Editing an antibody Fv against a clostridial DUF3243 domain-containing protein

The target was a DUF3243 domain-containing protein from Clostridia, taken as this sequence: MPDQEKEWEQWKDSLSMVVSLGGKLGFEEKTMNNIAFRLGNWLAAHVDPMNREQRVIKELWDVAGEDERRVLAALITRMVSDGRRQEDMVH

The starting Fv, numbered sequentially along each chain, was: VH: QITLKESGPTLVKPTQTLTLTCTFSGFSIDIEYVLNSWIRQPPGKALEWLASISGGDNKIYNPSLKSRLTVTKDTSKNQVVLTMTNMDPVDTATYYCARVVYLIIVYWGQGTLVTVSS VL: DIQMTQSPSSLSTSVGDRVTITCRASQDISTYLAWYQQKPGKAPKLLIYDATSLRSGVASRFSGSGSGTDFTFTISSLQPEDVATYFCQQDYGEPWTFGQGTKLEIK

Co-folded model of the target and the binder:
Amino acid sequence: MPDQEKEWEQWKDSLSMVVSLGGKLGFEEKTMNNIAFRLGNWLAAHVDPMNREQRVIKELWDVAGEDERRVLAALITRMVSDGRRQEDMVH
Amino acid sequence: QITLKESGPTLVKPTQTLTLTCTFSGFSIDIEYVLNSWIRQPPGKALEWLASISGGDNKIYNPSLKSRLTVTKDTSKNQVVLTMTNMDPVDTATYYCARVVYLIIVYWGQGTLVTVSS
Amino acid sequence: DIQMTQSPSSLSTSVGDRVTITCRASQDISTYLAWYQQKPGKAPKLLIYDATSLRSGVASRFSGSGSGTDFTFTISSLQPEDVATYFCQQDYGEPWTFGQGTKLEIK
Repeated sequence: MPDQEKEWEQWKDSLSMVVSLGGKLGFEEKTMNNIAFRLGNWLAAHVDPMNREQRVIKELWDVAGEDERRVLAALITRMVSDGRRQEDMVH
Repeated sequence: QITLKESGPTLVKPTQTLTLTCTFSGFSIDIEYVLNSWIRQPPGKALEWLASISGGDNKIYNPSLKSRLTVTKDTSKNQVVLTMTNMDPVDTATYYCARVVYLIIVYWGQGTLVTVSS
Repeated sequence: DIQMTQSPSSLSTSVGDRVTITCRASQDISTYLAWYQQKPGKAPKLLIYDATSLRSGVASRFSGSGSGTDFTFTISSLQPEDVATYFCQQDYGEPWTFGQGTKLEIK
């Protein structure tokens, strides 16, 4: 399913841009899980999933407790933080 | 260099509609999960959040003012626009645009004073 | 709406003194609090986010502490350039709200 794979990669690129901006703004790595968790809660409340992969992540988020959400946020942050996605897309 | 510049009228009569534009330089407003916000400060009072819009076109409004507010964006001009209807002298304030990353306000414009008076 | 109450409303002290400003939230907001500095005629500047984290490029004499409902902002040794109004802001829940501010002056 090329279109769903493209949407998944675009979603990861969008998140990678936020992570990159956080780094450029000097947000401390040790607090990144806390602020990523906060953003994750906002995204879950305001943004509908566009594909199966995003839906799985949202469903996991919805049933997760706070500590589990922090782990999910940390894993997603690492997933989108590879060198290709960390390139400076804006700023 | 990242800059945010508010523009629009500085004097508005009661009942008129205020339209303010924030022009962003040095970055794109079209970053899906980054918010751009409008915040005002009446003279001698606390700052008040009005509305936010993300690059993904998610719009959030202060519930106390929602019926009077519309926030939109024009990606081709890299601009965010606030419309506020039925202006009243109590709406006299400095209006700021702001950029929000990780739900943290990281950049503010210089602000524009809008006076509502007969 | 979450109310943010600051104290004191104004403070006058000497260069080199320790300055403490408090902010109380009307409900538990975890660590979702930021501190801003605003000089007359200027836009606010972010100093501290997530209650305790110092924004990059901000002087180390500024610090924040607290969680839940009670938060403290500290300047360890006041400098002349620190004359400003300081306020807190919660980003826990919409509408995001601000404290009334604390005007800091030098004797």

All structures and binding outcomes described here were computed, and none came from an experiment.

Adding VH Y33N and VH I104D to the starting Fv was predicted to make binding far weaker. VH Y33 had hydrogen-bonded to target W11 and lain against W11, S14, L15, L43 and V47, while VH I104 had covered target F27 and I35. The variant could not be placed reliably on the target. Small polar side chains presumably suited these greasy patches poorly, though the effects of the two edits could not be separated.

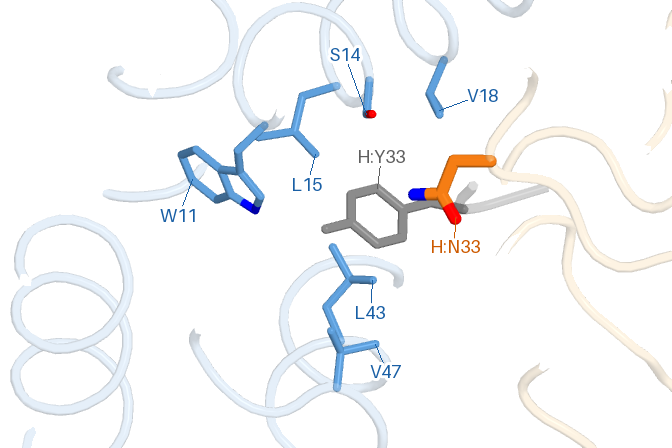
VH Y33N is overlaid on the parent pose near target W11, L15 and L43, with the old side chain gray, the new one orange and target residues blue. In every panel, a dashed line is a polar contact in that particular model; only those that persist from model to model count as bonds in the text.

The affinity of the variant with VH I31K and VL T31D probably sank far below that of the parent sequence. VH I31 had rested on target M17, and VL T31 had only grazed target R38. No dependable pose emerged, so the cause was uncertain, but trading a hydrophobic contact for a charged side chain was a plausible cost.

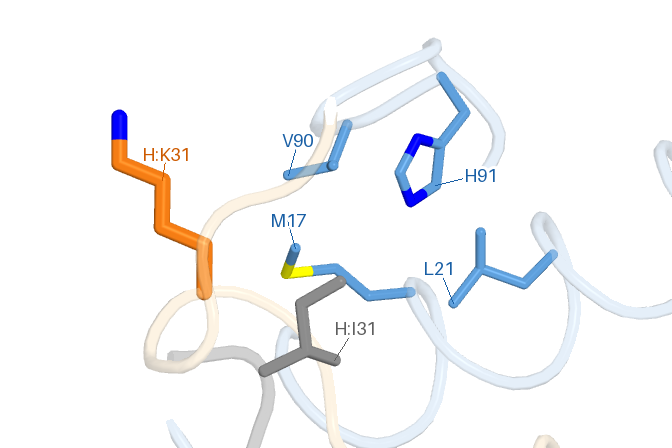
VH I31K is overlaid on the parent pose beside target M17 and L21.

After VL D91Y, the computed affinity was much lower. The aspartate had formed a salt bridge with target R38, which the tyrosine hardly reached. The backbone of VL Y92 picked up a hydrogen bond to that arginine, but VL D50 lost contact with target I35, and VL S56 with target G26. A small acid apparently suited this spot better than a bulky ring.

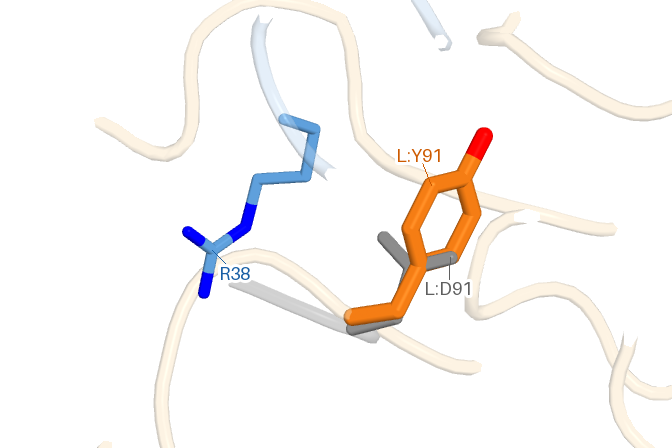
VL D91Y is shown with target R38.

Carrying VH Y102W, the Fv was probably a weaker binder than the parent sequence. The tyrosine, in CDR-H3, had sat among target V18, G22, F27, M32, I35, A36 and L39. Tryptophan kept most of these, added target V19 and a hydrogen bond to the V18 backbone, and lost L39. Elsewhere, VH F27 gained target L21, but other contacts went, including VH V106 with target F27 and VL D50 with target I35. The larger ring may have fitted only at its neighbours' expense.

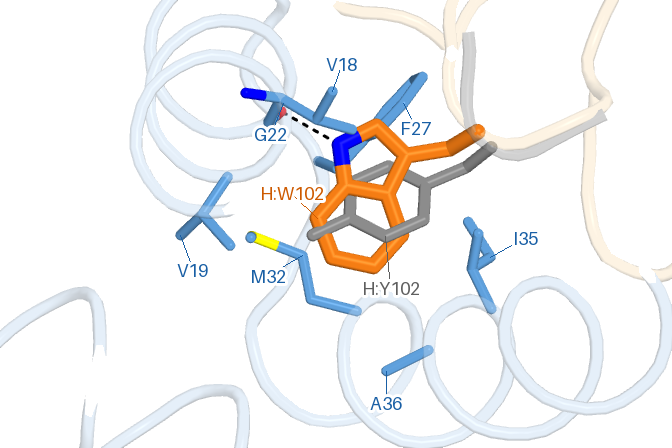
VH Y102W is shown among target V18, V19, F27, M32 and I35.

If tested, VH L35V was expected to come out far behind the parent sequence. The leucine had leaned on target W42, and with valine there was no trustworthy model of the complex. Valine is shorter and branches closer to the backbone, so it may have failed to reach the indole.

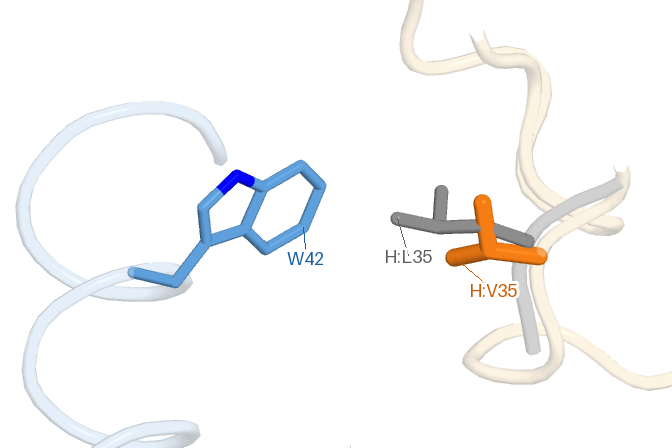
VH L35V is shown with target W42.

Following VL Y32F, the complex was predicted to be more stable. The tyrosine in CDR-L1 had lain against target R38. Phenylalanine kept that contact and added target F37, although VL S56 lost target G26. Removing the hydroxyl probably let the ring settle against a more hydrophobic surface. This variant became the parent sequence.

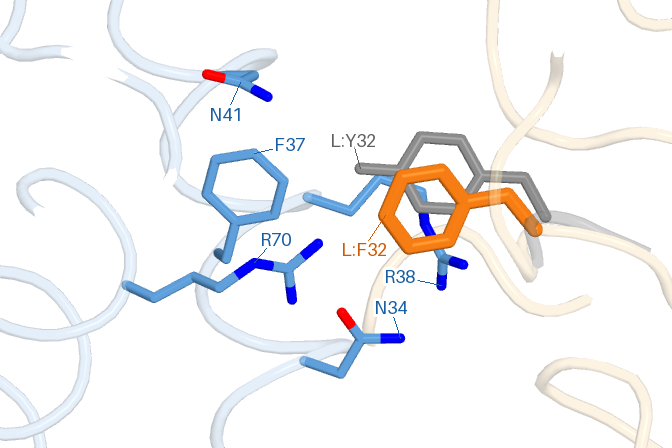
VL Y32F is shown beside target N34, F37 and R38.

Adding VH L35D, VH V106T and VL D91R was expected to weaken binding greatly. VH T106 still touched target L25 and F27, as the valine had. VH D35, however, lost target W42, as did VH I60, and VH Y33 came away from target L43 and V47. VL R91 replaced the salt bridge to target R38 with a glancing contact between like charges. Despite a few gains elsewhere, the two charge edits looked the likeliest sources of harm.

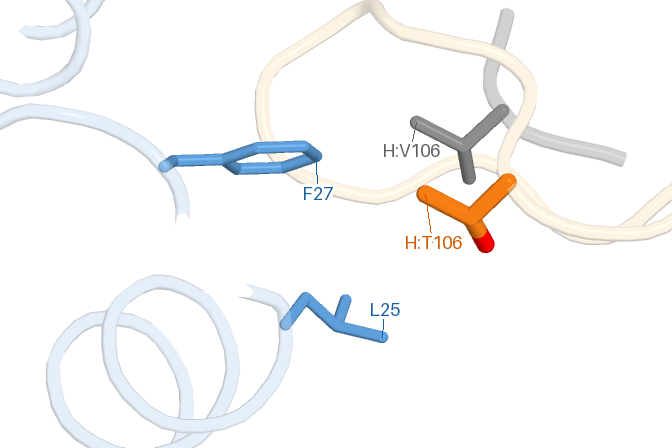
VH V106T is shown against target L25 and F27.

With VH N58P and VL Y49R, affinity probably fell below that of the parent sequence. The proline sat more firmly on target W42 and H46 than the asparagine had. The arginine, a framework residue, kept contact with target F27 but lost the tyrosine's hydrogen bond to the target E28 backbone and brought positive charge near target R38. VH Y102, I104 and V106 all lost target F27, which new contacts such as VL L46 on that ring apparently did not offset.

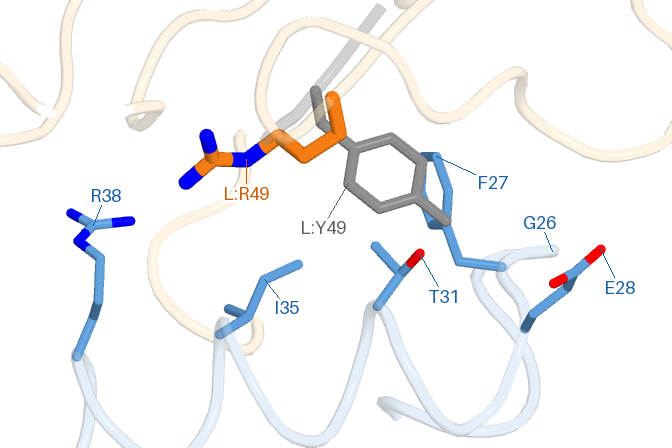
VL Y49R is shown near target F27, E28 and R38.

After VH E32R and VH I60V, the modelled affinity was higher. VH R32 preserved the glutamate's hydrogen bond to target S14 and added a salt bridge to target E7, while VH V60 touched target W42 and H46 just as the isoleucine had. VL T31 lost a hydrogen bond to target N34. The new charge pair was the more obvious explanation for the gain, but neither edit was made alone. Both passed into the parent sequence.

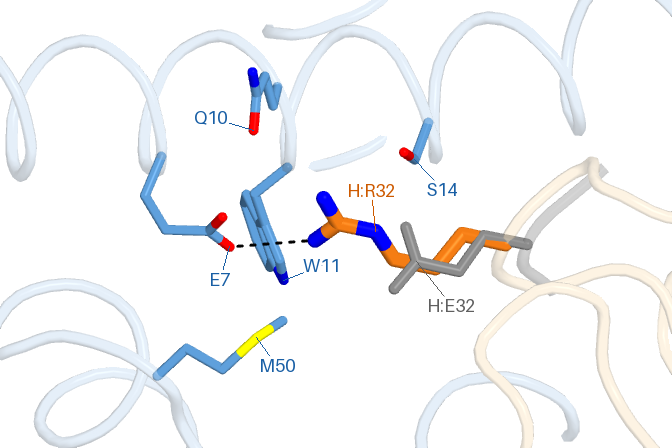
VH E32R is shown with target E7, Q10, W11 and S14.

Carrying VH R99Y, Y102R and L103Y, the Fv was probably a far weaker binder than the parent sequence. VH R99 had merely brushed target L21, but VH Y102 had filled the hydrophobic pocket and VH L103 had lain on target R38 and W42. The variant had no reliable pose. Burying an arginine in that pocket would be costly, though either new tyrosine could also have contributed.

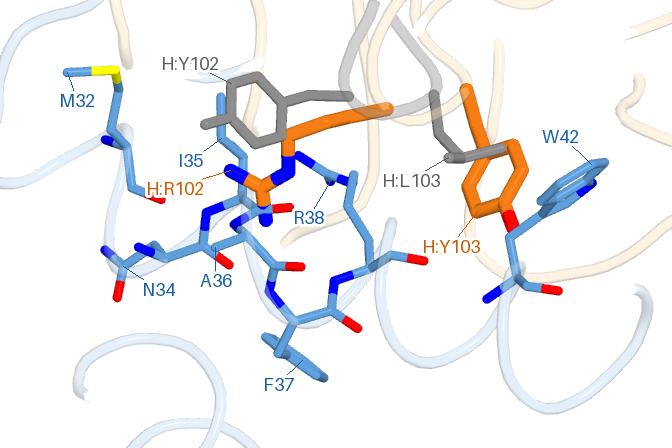
VH Y102R and L103Y are overlaid on the parent pose near target I35, R38 and W42.

In a test, the variant with VH R32M, VH Y102V and VL D50I was expected to trail the parent sequence badly. The methionine stayed against target S14 but lost both the hydrogen bond and the bridge to target E7. The valine held only target F27 and I35, giving up V18, A36 and L39. VL I50 touched target N34 and I35 but could not pair with R38 as the aspartate had. Lost charge pairs and an underfilled pocket probably added up.

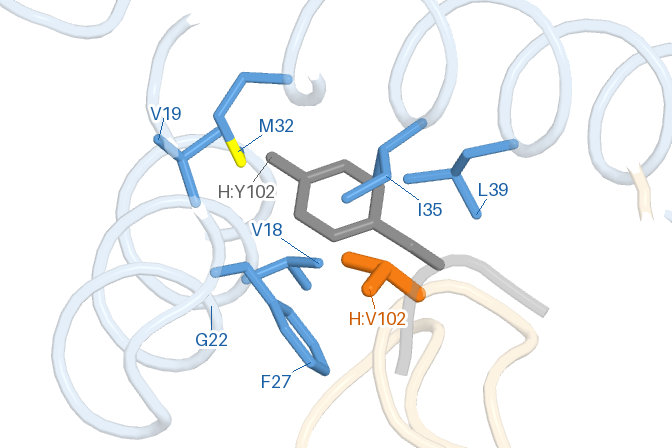
VH Y102V is shown among target V18, F27, I35 and L39.

Following VH R32E, Y102F and Y107H, the modelled complex was much less stable. The pose shifted, leaving VH E32 without target E7 and S14, VH H107 without target L25, and VH I31 without target M17. VH F102 kept target V18 and L39 and reached M89, but left F27, I35 and A36. With so much movement, the cost of removing the tyrosine hydroxyl could not be judged.

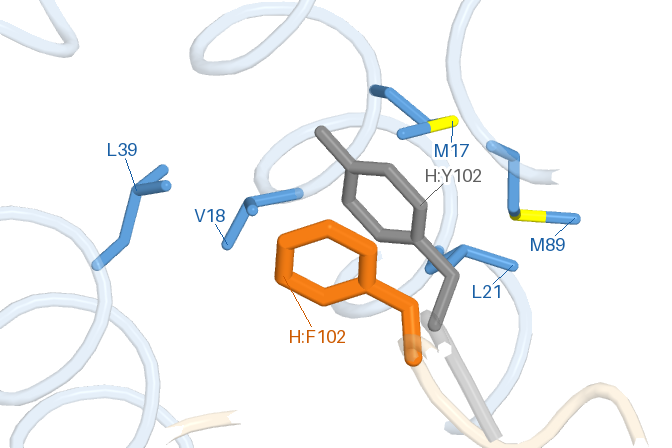
VH Y102F is shown near target V18, L39 and M89, with the parent overlaid on the new pose.

Adding VH N58M, VH Y102V and VL D50Q was predicted to make binding weaker. The methionine exchanged a hydrogen bond to the target H46 backbone for contact with target V47, and the valine again reached only target F27 and I35. VL Q50 hydrogen-bonded to target N34 and touched T31 and I35, while the salt bridges from VL positions 50 and 91 to target R38 both went. The partly emptied pocket was a likely cause, though not an isolated one.

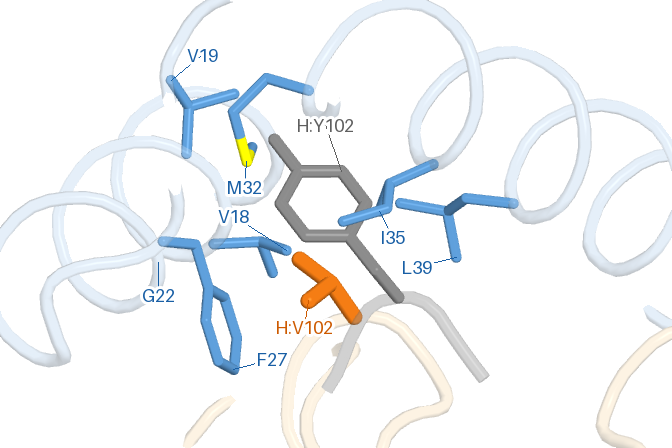
VH Y102V is shown with target V18, F27, M32 and I35.

The affinity of the variant with VH Y33F, VL S30D and VL D50Q probably rose above that of the parent sequence. VH F33 kept target W11, S14, L15 and L43, losing only V47. VL D30 formed a salt bridge with target R70, which the serine had scarcely reached, although it also lay near the like charge of target E66. VL Q50 and VL T31 hydrogen-bonded to target N34, and VL F32 closed against it. Both salt bridges to target R38 disappeared again, with VL D91 now bonding through its backbone, so they seemed replaceable by other polar contacts. All three edits entered the parent sequence, their individual shares unknown.

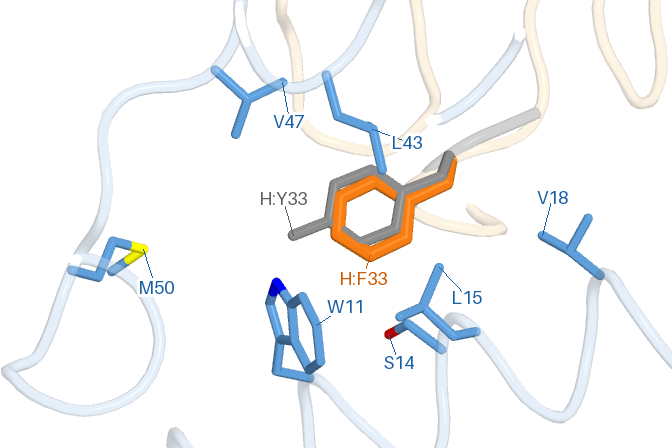
VH Y33F is shown among target W11, S14, L15 and L43.

After VL E94D, the predicted affinity was about the same. The glutamate in CDR-L3 had hydrogen-bonded to target W42 and H46, and the shorter aspartate kept only the bond to H46. The bond to the indole thus appeared to be worth little. The parent sequence kept its glutamate.

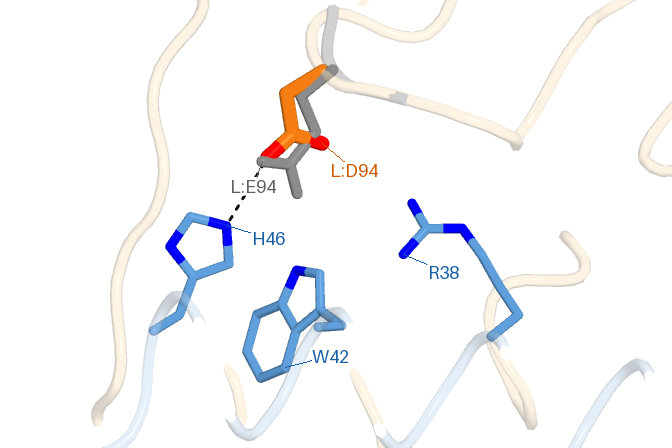
VL E94D is shown beside target R38, W42 and H46.

Carrying VH V60I and VH Y102L, the Fv was probably a weaker binder than the parent sequence. The isoleucine touched target W42 and H46 as the valine had. The leucine retained target V18, F27, M32 and I35 but lost G22, A36 and L39, and VL E94 traded its bond to target W42 for a salt bridge with R38. Poorer filling of the pocket was the likelier explanation, though the reversion at VH 60 may have mattered too.

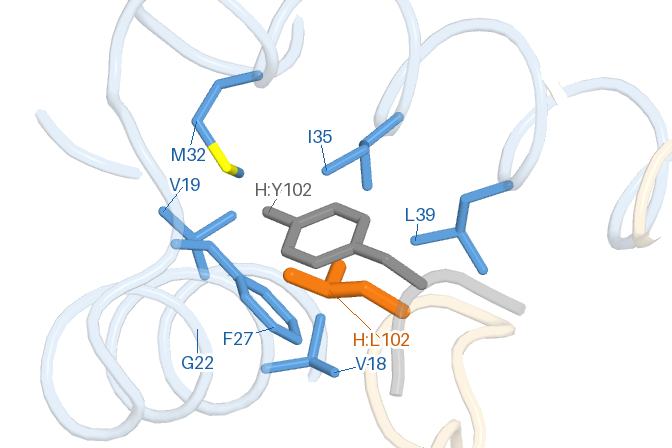
VH Y102L is shown among target V18, G22, F27, I35 and L39.

The best design carried VH E32R, Y33F and I60V with VL S30D, Y32F and D50Q, had a confidently modelled interface, and was predicted to bind far better than the starting Fv: VH: QITLKESGPTLVKPTQTLTLTCTFSGFSIDIRFVLNSWIRQPPGKALEWLASISGGDNKVYNPSLKSRLTVTKDTSKNQVVLTMTNMDPVDTATYYCARVVYLIIVYWGQGTLVTVSS VL: DIQMTQSPSSLSTSVGDRVTITCRASQDIDTFLAWYQQKPGKAPKLLIYQATSLRSGVASRFSGSGSGTDFTFTISSLQPEDVATYFCQQDYGEPWTFGQGTKLEIK

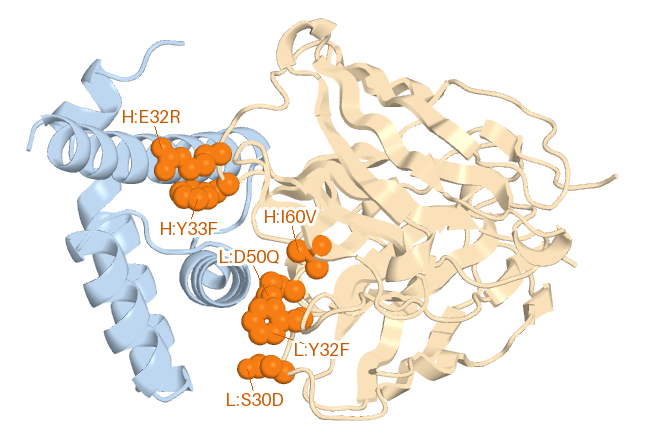
The final complex is shown with the target pale blue, the binder pale orange and the side chains that differ from the start as orange spheres.

Overall, the predictions favored a hydrophobic core built around tyrosine at VH 102, in the pocket lined by target V18, F27, I35 and L39. Every variant that replaced it fell behind, although only tryptophan was tried alone. They also favored an aromatic ring at VH 33 against target W11, leucine at VH 35 against target W42, nonpolar side chains at VH 31, 103 and 104, and phenylalanine at VL 32 beside target F37.

Around that core, the favored residues were aspartate at VL 91 near target R38 and, on the evidence of combined edits, arginine at VH 32 facing target E7, aspartate at VL 30 facing target R70, and glutamine at VL 50 facing target N34. Either acid served at VL 94. The predictions argued against putting charge on the hydrophobic patches, placing arginine near target R38, and shortening the side chains at VH 35 and 102.